# What Makes a Better Binder for the Cyclobacteriaceae DUF3828 Domain-Containing Protein?

The target is a DUF3828 domain-containing protein from Cyclobacteriaceae.

Target sequence: MNFKFPYFILVCSIYILMGCGNNQEAEIKNVVEGFYSGYDGNFRTADTVMISKELQNLISKAIEKEIYEAKKMKESDFPTDKPMMIEGDVFTSLYEGHNSASIEEISMEGQVAHVKIIFQNTAYNHIWSDQIILIKENNTWKIDNVVYEGQQQDFPDLQSNLKRLIDYKSDN

Starting binder sequence: RLDLGVEPEITITERPAEDGPRWVATVRVPEVDAAFRTRRAAYSRGRARLQDVTLIPRSPDAFDVEITYFDEAAAERFVALLR

Backbone model:
């Protein structure tokens, strides 16, 4: 009975491809669930391990801008007025928070993933969804953006919200 | 004009405070999404002399947005955006 090398090599190649490809969705799920389970509604102290470098940079610039705007208001004619800042929560899109979150859908295209999350806050009789955008950095999935699909945010996404604050200039 | 998607009931009341009166615009809406739109509008277009915004669920179909201002003119300007 003759055993041919080509059959053995083909079988090994198939196993390698099948074994490597199935873990991406699980990693994406773990990153999203890990981030939100530890997240207290304050983007200023969010865990940076699970977020992209670009998003970390935007958060840092937004915090610097909030400090500048608060100082500017303190030195103004109306020092107790509310300075320009991010209102509410940019990662969950509701200031009052949520009491449940569930992943509805995960989709991937190359090095980008989209995760649809359904949030609920029963005290406000409110259910909404957002799309979490992940990118792969240094072979690790990172949260890069949140695309808002609900009515509680004026901006289309988290990065746009941060950029608007960073670029804000007083009309006076 | 801002469109809340519903017809709001709006009142402005004077409320005393230690360092002078406050002017509270209360916007009542039957849907929480309209309350969210009202709060966003206060933060984006009604910030001048703004002290605080509080969203209060009164019942499953009644939500109050209380927007507190340091002066009456600011409260009136904001309410005008909704009418």
């Amino acid at each position: 009975m003759n055993f041919k090398f080509p059959y053995f090599i083909l079988v090994c190649s198939i196993y390698i491809l099948m074994g490597c490809g199935n873990n991406q969705e699980a990693e994406i799920k773990n990153v999203v669930e890990g981030f939100y389970s530890g997240y207290d509604g304050n983007f200023r102290t969010a865990d940076t391990v699970m977020i992209s470098k670009e998003l970390q940079n935007l958060i840092s610039k937004a915090i610097e801008k909030e400090i500048y705007e608060a100082k500017k208001m303190k030195e103004s004619d109306f020092p107790t007025d509310k300075p320009m800042m991010i209102e509410g929560d940019v990662f969950t899109s509701l200031y009052e928070g949520h009491n449940s979150a569930s992943i509805e859908e995960i989709s991937m295209e190359g090095q980008v993933a989209h995760v649809k999350i359904i949030f609920q806050n029963t005290a406000y009789n409110h259910i909404w969804s957002d799309q979490i955008i992940l990118i792969k950095e240094n072979n690790t999935w990172k949260i890069d953006n949140v695309v808002y699909e609900g009515q509680q945010q004026d901006f289309p996404d988290l990065q746009s919200n941060l950029k608007r604050l960073i670029d804000y200039k007083s009309d006076n | 004009r801002l469109d809340l998607g519903v017809e709001p009931e709006i009142t402005i009341t004077e409320r005393p405070a230690e360092d002078g009166p406050r002017w509270v615009a209360t916007v009542r809406v039957p849907e929480v999404d309209a309350a969210f739109r009202t709060r966003r509008a206060a933060y984006s277009r009604g910030r001048a002399r703004l002290q605080d915004v509080t969203l209060i669920p009164r019942s499953p179909d009644a939500f109050d947005v209380e927007i507190t201002y340091f002066d009456e003119a600011a409260a009136e300007r904001f309410v005008a955006l909704l009418r």

Every structure here, and every verdict on whether a change helps, hurts or leaves binding alone, comes from computation, not from measurement.

## R37H/R40L

What happens when two arginines on the binder's helix 1 are replaced? R37 hydrogen-bonds to target Q151. R40 hydrogen-bonds to the backbone of Q151, lies against Q153 and D154, and forms a salt bridge with D154.

Prediction: The candidate ranks worse than the starting design, which remains the best design so far. The binder is modelled in a different pose, where H37 rests against target R44 and L40 has no steady contact. A likely reason is that leucine carries no charge to pair with D154.

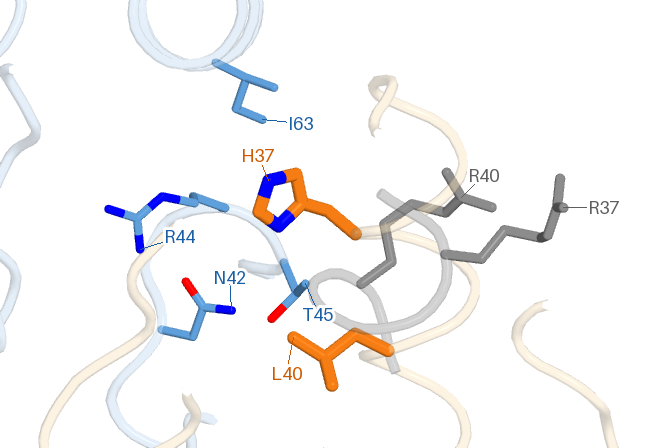
Close-up of R37H/R40L, with the old side chains gray, the new ones orange and target residues N42, R44, T45 and I63 blue; the old binder is laid onto the new pose. Only one of the repeated predictions is pictured each time, with dashes for its possible hydrogen bonds; some don't hold up in repeat predictions, and the text doesn't count them.

## I56T/F70A

Can the binder change a strand 3 residue and trim a loop aromatic? I56 has no steady target contact, while F70 sits against target T80 and D81.

Prediction: This pair is predicted to be advantageous, and both mutations carry forward into the best design so far. T56 still has no steady contact, and A70 only grazes D81. Elsewhere, the binder's Q51 gains a hydrogen bond to D81, while R49 loses its backbone hydrogen bond to the same residue. Perhaps a bulky ring is simply not needed beside polar T80 and D81, though the two mutations are not separated.

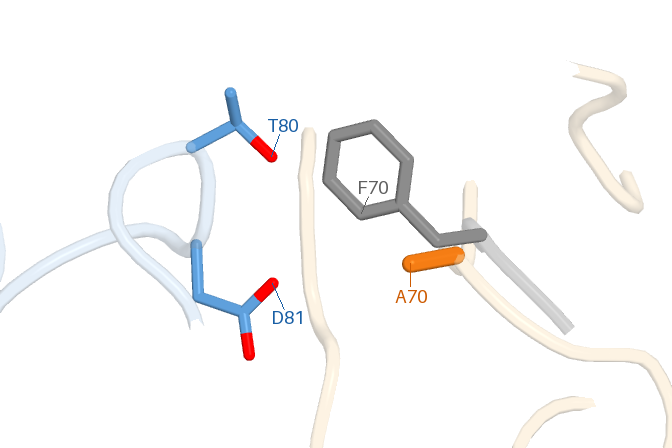
Close-up of F70A, with target residues T80 and D81.

## R37K/R39F/R47Y

How does the binder fare with three arginines changed at once? On helix 1, R37 hydrogen-bonds to target Q151, and R39 rests on Y95 and forms a salt bridge with E96. In the following loop, R47 hydrogen-bonds to the backbone of P83, touches M84 and forms a salt bridge with E87.

Prediction: The candidate is computed to be strongly unfavorable, so the best design so far is unchanged. The model finds no reliable placement for it, leaving no new contacts to read. Phenylalanine and tyrosine cannot supply the positive charges that face E96 and E87, which may contribute.

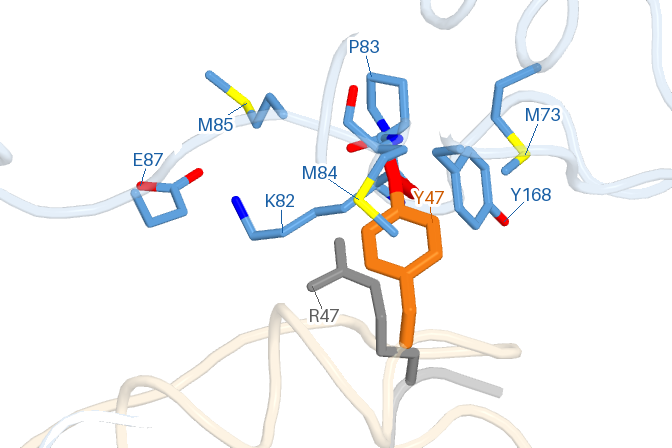
Close-up of R47Y, with target residues M73, K82, P83, M84, M85, E87 and Y168.

## F36S/R40K/Y43H

What if three helix 1 side chains change but one keeps its positive charge? F36 lies against target L94, H126 and Q152. R40 bonds to the backbone of Q151, touches Q153 and D154, and pairs with D154. Y43 rests on K82 and E87.

Prediction: It comes out behind, and the best design so far stays in place. S36 keeps contact with Q152 alone. K40 now bonds to the backbone of Q152 and touches that residue, without the salt bridge to D154. H43 still meets K82 and E87. Around them, V32 reaches Y124, L55 reaches E96, and R47 trades its salt bridge with E87 for a hydrogen bond to the backbone of K82. Small, polar serine probably cannot replace the greasy surface of phenylalanine.

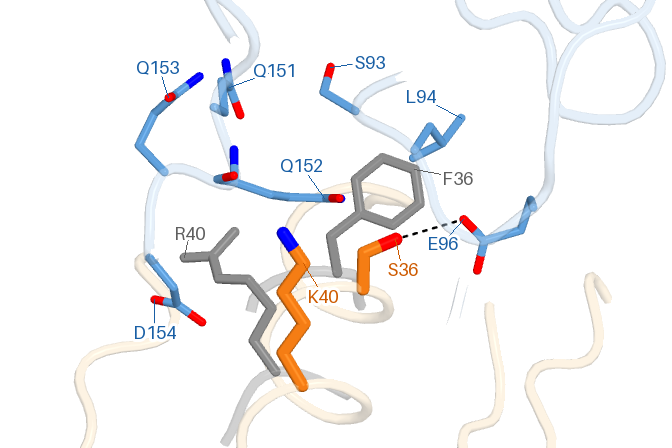
Close-up of F36S and R40K, with target residues S93, L94, E96, Q151, Q152, Q153 and D154.

## S44R/R49W

Would an extra arginine on helix 1 and a tryptophan in the nearby loop suit this surface? S44 has no steady target contact. R49 lies against target F78 and forms a salt bridge with D81.

Prediction: The pair is predicted to be severely damaging, and neither mutation is kept. R44 does form a salt bridge with target D154, but it also sits near the like-charged target R164. W49 keeps F78 and makes a backbone hydrogen bond to D81, and R47 gains one to the backbone of K82. The lost charge pairing between position 49 and D81 is a plausible cost.

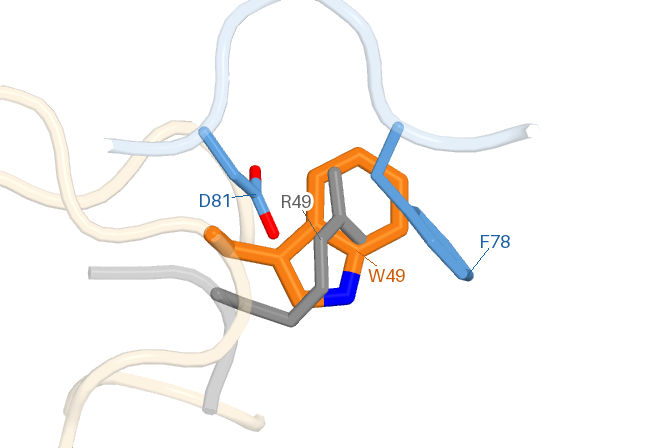
Close-up of R49W, with target residues F78 and D81.

## F36W/R47L/R49E

Does a larger aromatic at position 36 work alongside two changed loop arginines? F36 touches target L94, H126 and Q152. R47 pairs with E87, bonds to the backbone of P83 and touches M84. R49 pairs with D81 and rests on F78.

Prediction: The trio ranks far worse, leaving the best design so far as it was. No trustworthy pose emerges. Placing a negative glutamate where R49 faces D81 should be repulsive, but the data do not show how much each mutation matters.

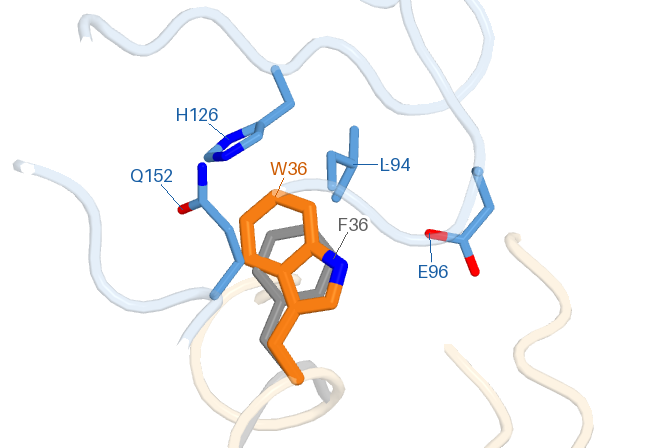
Close-up of F36W, with target residues L94, E96, H126 and Q152; the variant is laid onto the earlier design's pose.

## R22K/Y43F

What do two modest swaps do? R22, on strand 2, has only a slight contact with target T80. Y43, on helix 1, lies against K82 and E87; phenylalanine keeps its ring but drops the hydroxyl.

Prediction: This candidate is computed to bind much worse, and the best design so far holds. The modelled pose is too uncertain to interpret, and the earlier contacts do not explain so large a drop.

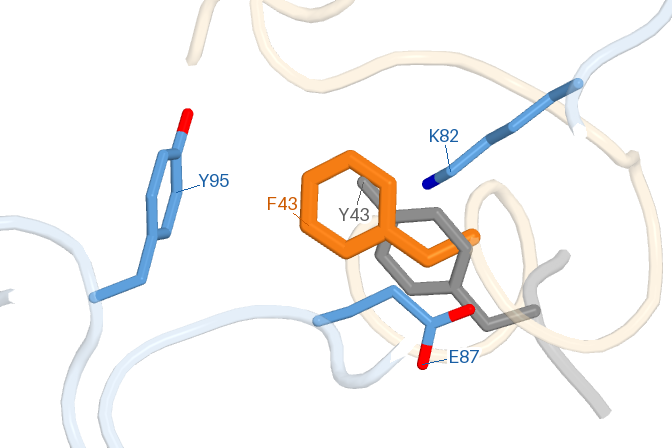
Close-up of Y43F, with target residues K82, E87 and Y95.

## D19L/A70V

Can two loop positions near target T80 take more hydrophobic side chains? D19 makes a marginal contact with T80, and A70 a marginal one with D81.

Prediction: The pair is predicted to be unfavorable, so D19 and A70 remain. L19 still makes slight contact with T80, V70 does the same with T80 and D81, and Q51 loses its hydrogen bond to D81. Added greasy bulk beside polar residues seems to earn little, although the separate effects are unknown.

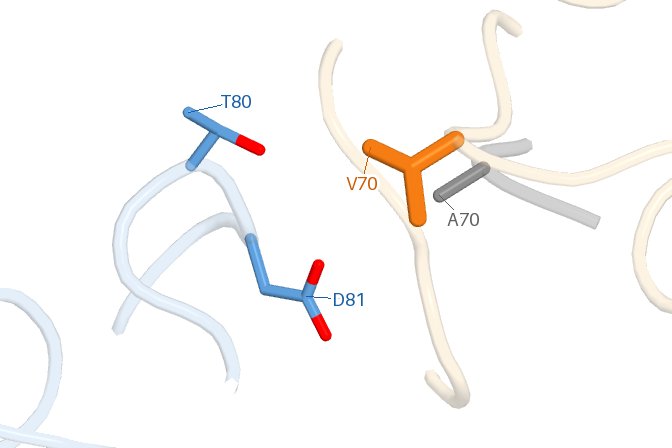
Close-up of A70V, with target residues T80 and D81.

## R22S/Y43F

What if Y43F returns, this time with serine at position 22? As before, R22 has a slight contact with target T80, and Y43 rests on K82 and E87.

Prediction: The candidate ranks better, and both mutations join the best design so far. S22 has no steady contact, while F43 keeps K82 and E87 and adds Y95. D19 now rests against T80, and Q51 both touches and hydrogen-bonds to T80, having given up its bond to D81. The R22K/Y43F candidate differs only at position 22, so serine is predicted to serve much better there than lysine. A small, uncharged side chain may suit that spot.

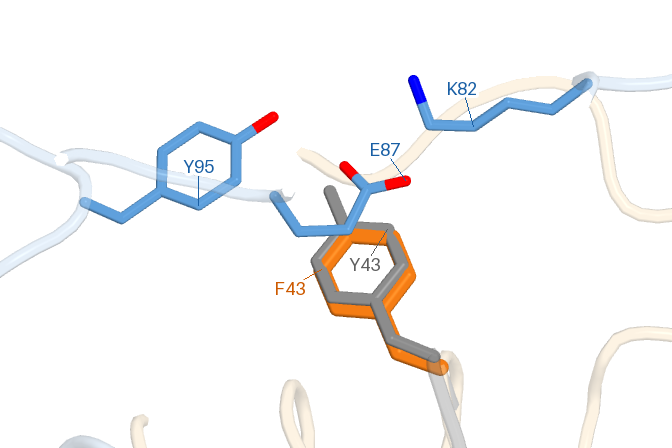
Close-up of Y43F, with target residues K82, E87 and Y95.

## R39S/R47K

Is a positive charge at position 47 enough if R39 becomes serine? R39 touches target Y95 and pairs with E96. R47 pairs with E87, bonds to the backbone of P83 and touches M84.

Prediction: It falls far behind, and the best design so far does not change. The model offers no dependable pose. Serine has no charge to pair with E96, a likely loss, but the effect of lysine at 47 cannot be isolated.

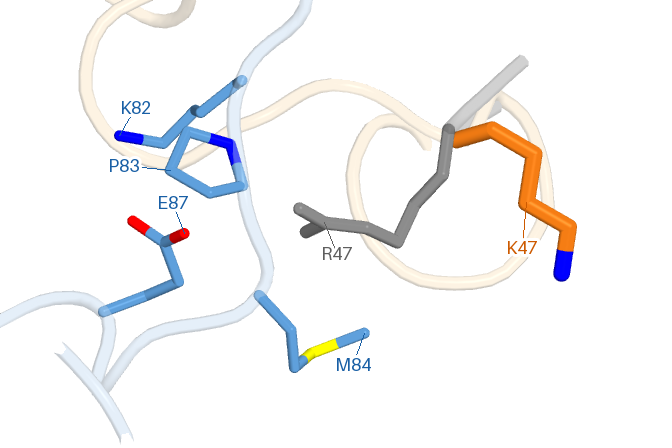
Close-up of R47K, with target residues K82, P83, M84 and E87; the variant is laid onto the earlier design's pose.

## R47V/V53L

Could hydrophobic side chains serve at positions 47 and 53? R47 has the salt bridge with target E87, the bond to the backbone of P83 and the contact with M84. V53, on strand 3, has no steady contact.

Prediction: The pair is computed to be highly unfavorable and is not carried forward. Its pose cannot be assigned with confidence. Uncharged valine cannot pair with E87, which fits the result without proving the cause.

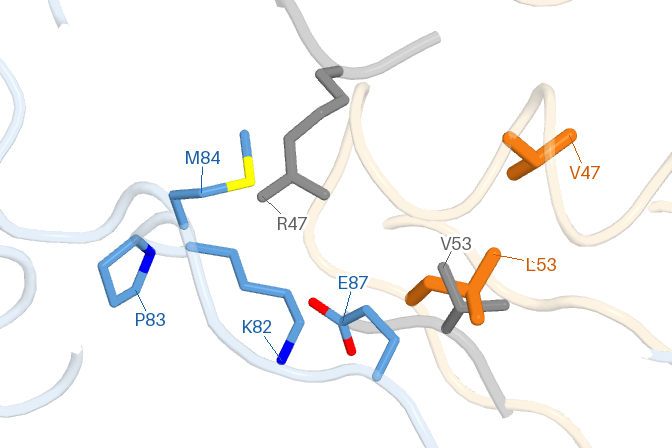
Close-up of R47V/V53L, with target residues K82, P83, M84 and E87; the variant is laid onto the earlier design's pose.

## F36Y/F43M

What happens if one helix 1 phenylalanine gains a hydroxyl and another becomes a flexible methionine? F36 lies against target L94, H126 and Q152; F43 lies against K82, E87 and Y95.

Prediction: The pair is predicted to be tolerated, ranking about level, so the best design so far is retained. Y36 moves to Y95 and E96 and bonds to the backbone of E96. M43 keeps K82 and E87 but not Y95. V32 gains H126, and R39 gains E87 and a bond to the backbone of L94 while leaving Y95. D19 loses T80, and R40 loses its bond to the backbone of Q151. Gains and losses may roughly cancel.

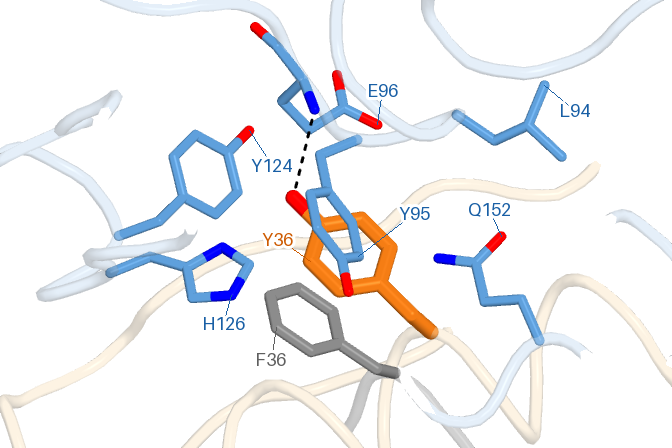
Close-up of F36Y, with target residues L94, Y95, E96, Y124, H126 and Q152.

## F36Y/F43Y

Does tyrosine work at both positions? The starting side chains are the same: F36 against target L94, H126 and Q152, and F43 against K82, E87 and Y95.

Prediction: This version is predicted to bind worse, and both phenylalanines stay. Y36 keeps all three of its partners, while Y43 loses Y95. Since the previous candidate differs only at position 43, methionine is predicted to be the better companion to Y36. The added polar hydroxyl may be unwelcome at 43.

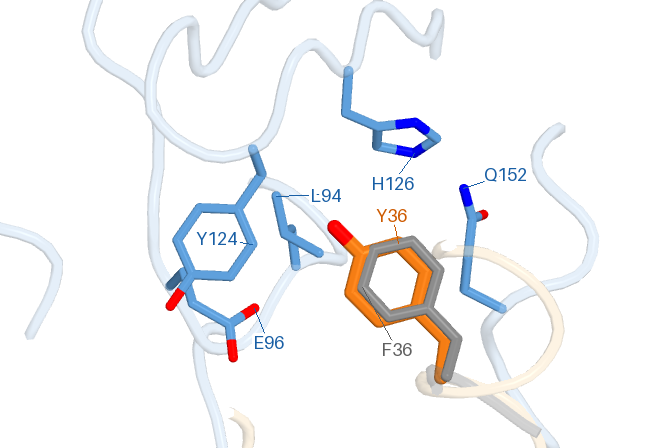
Close-up of F36Y, with target residues L94, E96, Y124, H126 and Q152.

## S22Q/W23Y/L55S

Can three strand residues become more polar? S22 and W23, on strand 2, have no steady target contact. L55, on strand 3, rests on target Y124 and makes a backbone hydrogen bond to it.

Prediction: The trio comes out ahead, and all three mutations enter the best design so far. Q22 and Y23 still have no steady contact. S55 keeps the backbone bond, adds a side-chain hydrogen bond to Y124 and touches E96. Nearby, F36 also reaches E96, P57 reaches A123, and V53 makes a backbone hydrogen bond to Y95. Serine's ability to hydrogen-bond may help, but the trio's benefit cannot be assigned to it alone.

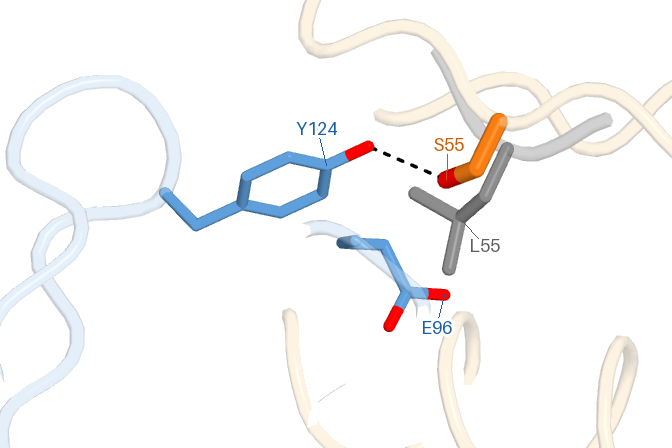
Close-up of L55S, with target residues E96 and Y124.

## R39H/F43Y/R47H

Can histidines stand in for two arginines while position 43 regains its tyrosine? R39 touches target Y95 and pairs with E96. F43 meets K82, E87 and Y95. R47 pairs with E87, bonds to the backbone of P83 and touches M84.

Prediction: The trio ranks far worse and is set aside. The pose shifts. H39 keeps only Y95. Y43 touches K82, M85 and E87 and hydrogen-bonds to E87. H47 bonds to the backbones of K82 and M84 and touches P83 and M84. V32 gains H126 as F36 loses it, R40 swaps its bond to the Q151 backbone for one to Q153, Q51 bonds to D81, and D19 loses T80. The missing salt bridges to E96 and E87 are a reasonable suspect, since histidine is less reliably charged than arginine.

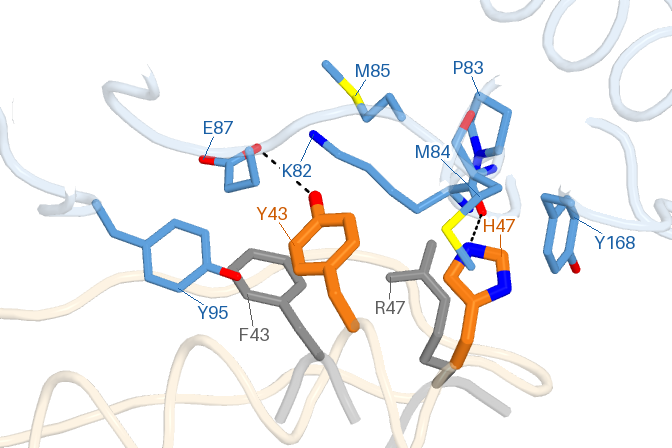
Close-up of F43Y and R47H, with target residues K82, P83, M84, M85, E87, Y95 and Y168.

## D19G/F36V

How much side chain do positions 19 and 36 need? D19 rests on target T80. F36 now lies against L94, E96, Y124 and H126.

Prediction: The pair is predicted to be heavily damaging, so D19 and F36 are retained. G19 has no steady contact, and V36 touches only Q152. V32 gains H126, R40 touches D154, and S55 switches its side-chain hydrogen bond from Y124 to E96. Valine is smaller than phenylalanine and lacks its ring, which probably explains part of the loss.

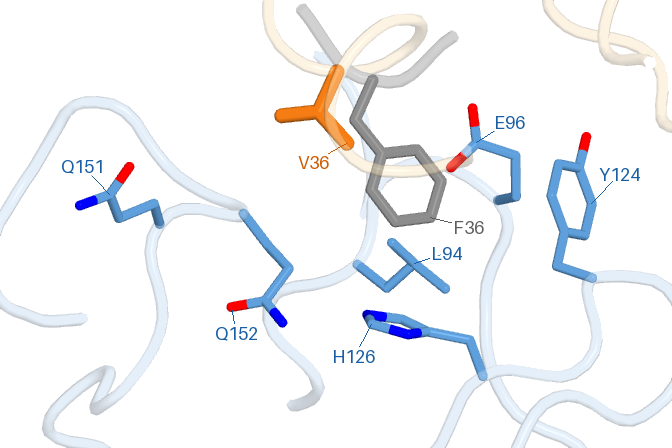
Close-up of F36V, with target residues L94, E96, Y124, H126, Q151 and Q152.

## F36D/R49N/S55H

What if positions 36, 49 and 55 all take different polar or charged side chains? F36 covers target L94, E96, Y124 and H126. R49 touches F78 and pairs with D81. S55 touches E96 and hydrogen-bonds to Y124 through both backbone and side chain.

Prediction: The candidate is computed to be far less favorable, and the best design so far stands. There is no pose clear enough to describe. Aspartate brings negative charge close to E96 and removes a hydrophobic ring, a likely but unisolated problem.

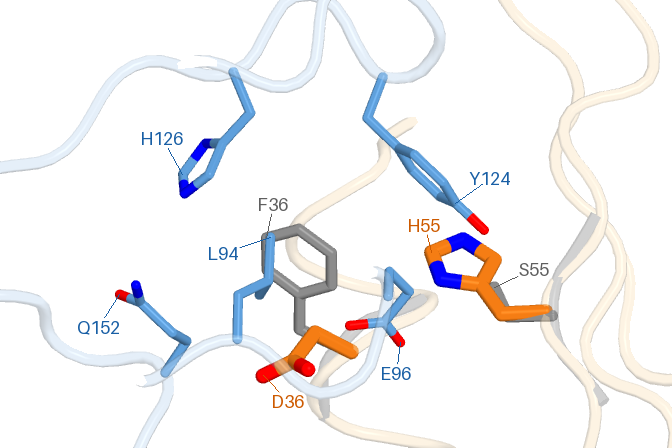
Close-up of F36D and S55H, with target residues L94, E96, Y124, H126 and Q152; the variant is laid onto the earlier design's pose.

## R40K/R49K/S55G

Will lysines do the work of arginines while position 55 loses its side chain? R40 bonds to the backbone of target Q151 and pairs with D154. R49 touches F78 and pairs with D81. S55 touches E96 and hydrogen-bonds to Y124 through backbone and side chain.

Prediction: It ranks far worse, and none of the three mutations is adopted. Again the model gives no firm placement. Glycine cannot make the side-chain bond to Y124, but whether that or the lysines matter more is unresolved.

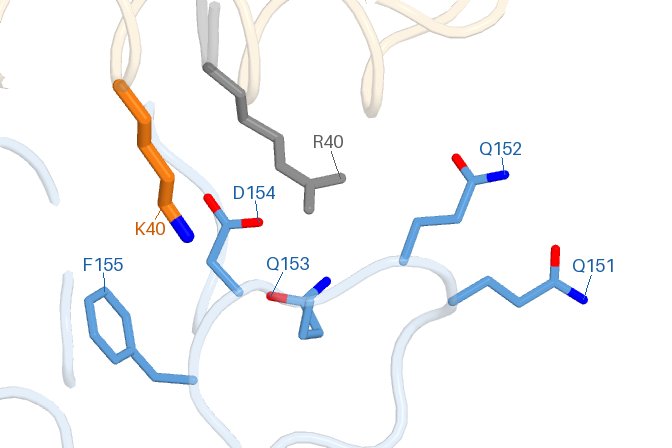
Close-up of R40K, with target residues Q151, Q152, Q153, D154 and F155.

## The overall best design

The overall best is the design that carries R22Q, W23Y, Y43F, L55S, I56T and F70A relative to the start. It is predicted to bind far better than the starting design, with a confident modelled interface.

Final binder sequence: RLDLGVEPEITITERPAEDGPQYVATVRVPEVDAAFRTRRAAFSRGRARLQDVTSTPRSPDAFDVEITYADEAAAERFVALLR

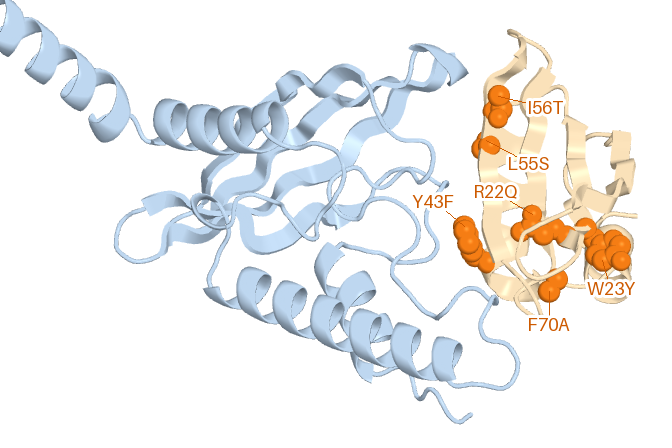
The whole final complex, with the target pale blue, the binder pale orange and the side chains that differ from the start shown as orange spheres.

## What does this target want from a binder?

The predictions favor a hydrophobic helix 1 face ringed by arginines. At position 36, phenylalanine meets target L94, E96, Y124 and H126. Candidates with serine, tryptophan, valine or aspartate there all rank worse, while tyrosine is at best level. At 43, phenylalanine is the favored choice beside K82, E87 and Y95; with Y36 present, methionine is predicted to beat tyrosine.

Arginines at 39, 40, 47 and 49 face target E96, D154, E87 and D81 respectively. Every candidate replacing any of them ranks worse, including those with lysine at 40, 47 or 49. Keeping them is the safer course, though each was changed alongside other residues, so their individual weights remain unknown.

Around this core, the predictions favor modest side chains: serine at 55, near Y124 and E96, and alanine at 70, near D81. At 22, serine is clearly favored over lysine, and glutamine is accepted within a favorable trio. Aspartate at 19 is worth keeping, since the candidates with leucine or glycine there both fall behind.

What to avoid, then, is stripping the arginines that face acidic residues, shrinking or charging position 36, and adding greasy bulk near T80 and D81. These are computed preferences, and only experiments can show whether any of these designs binds.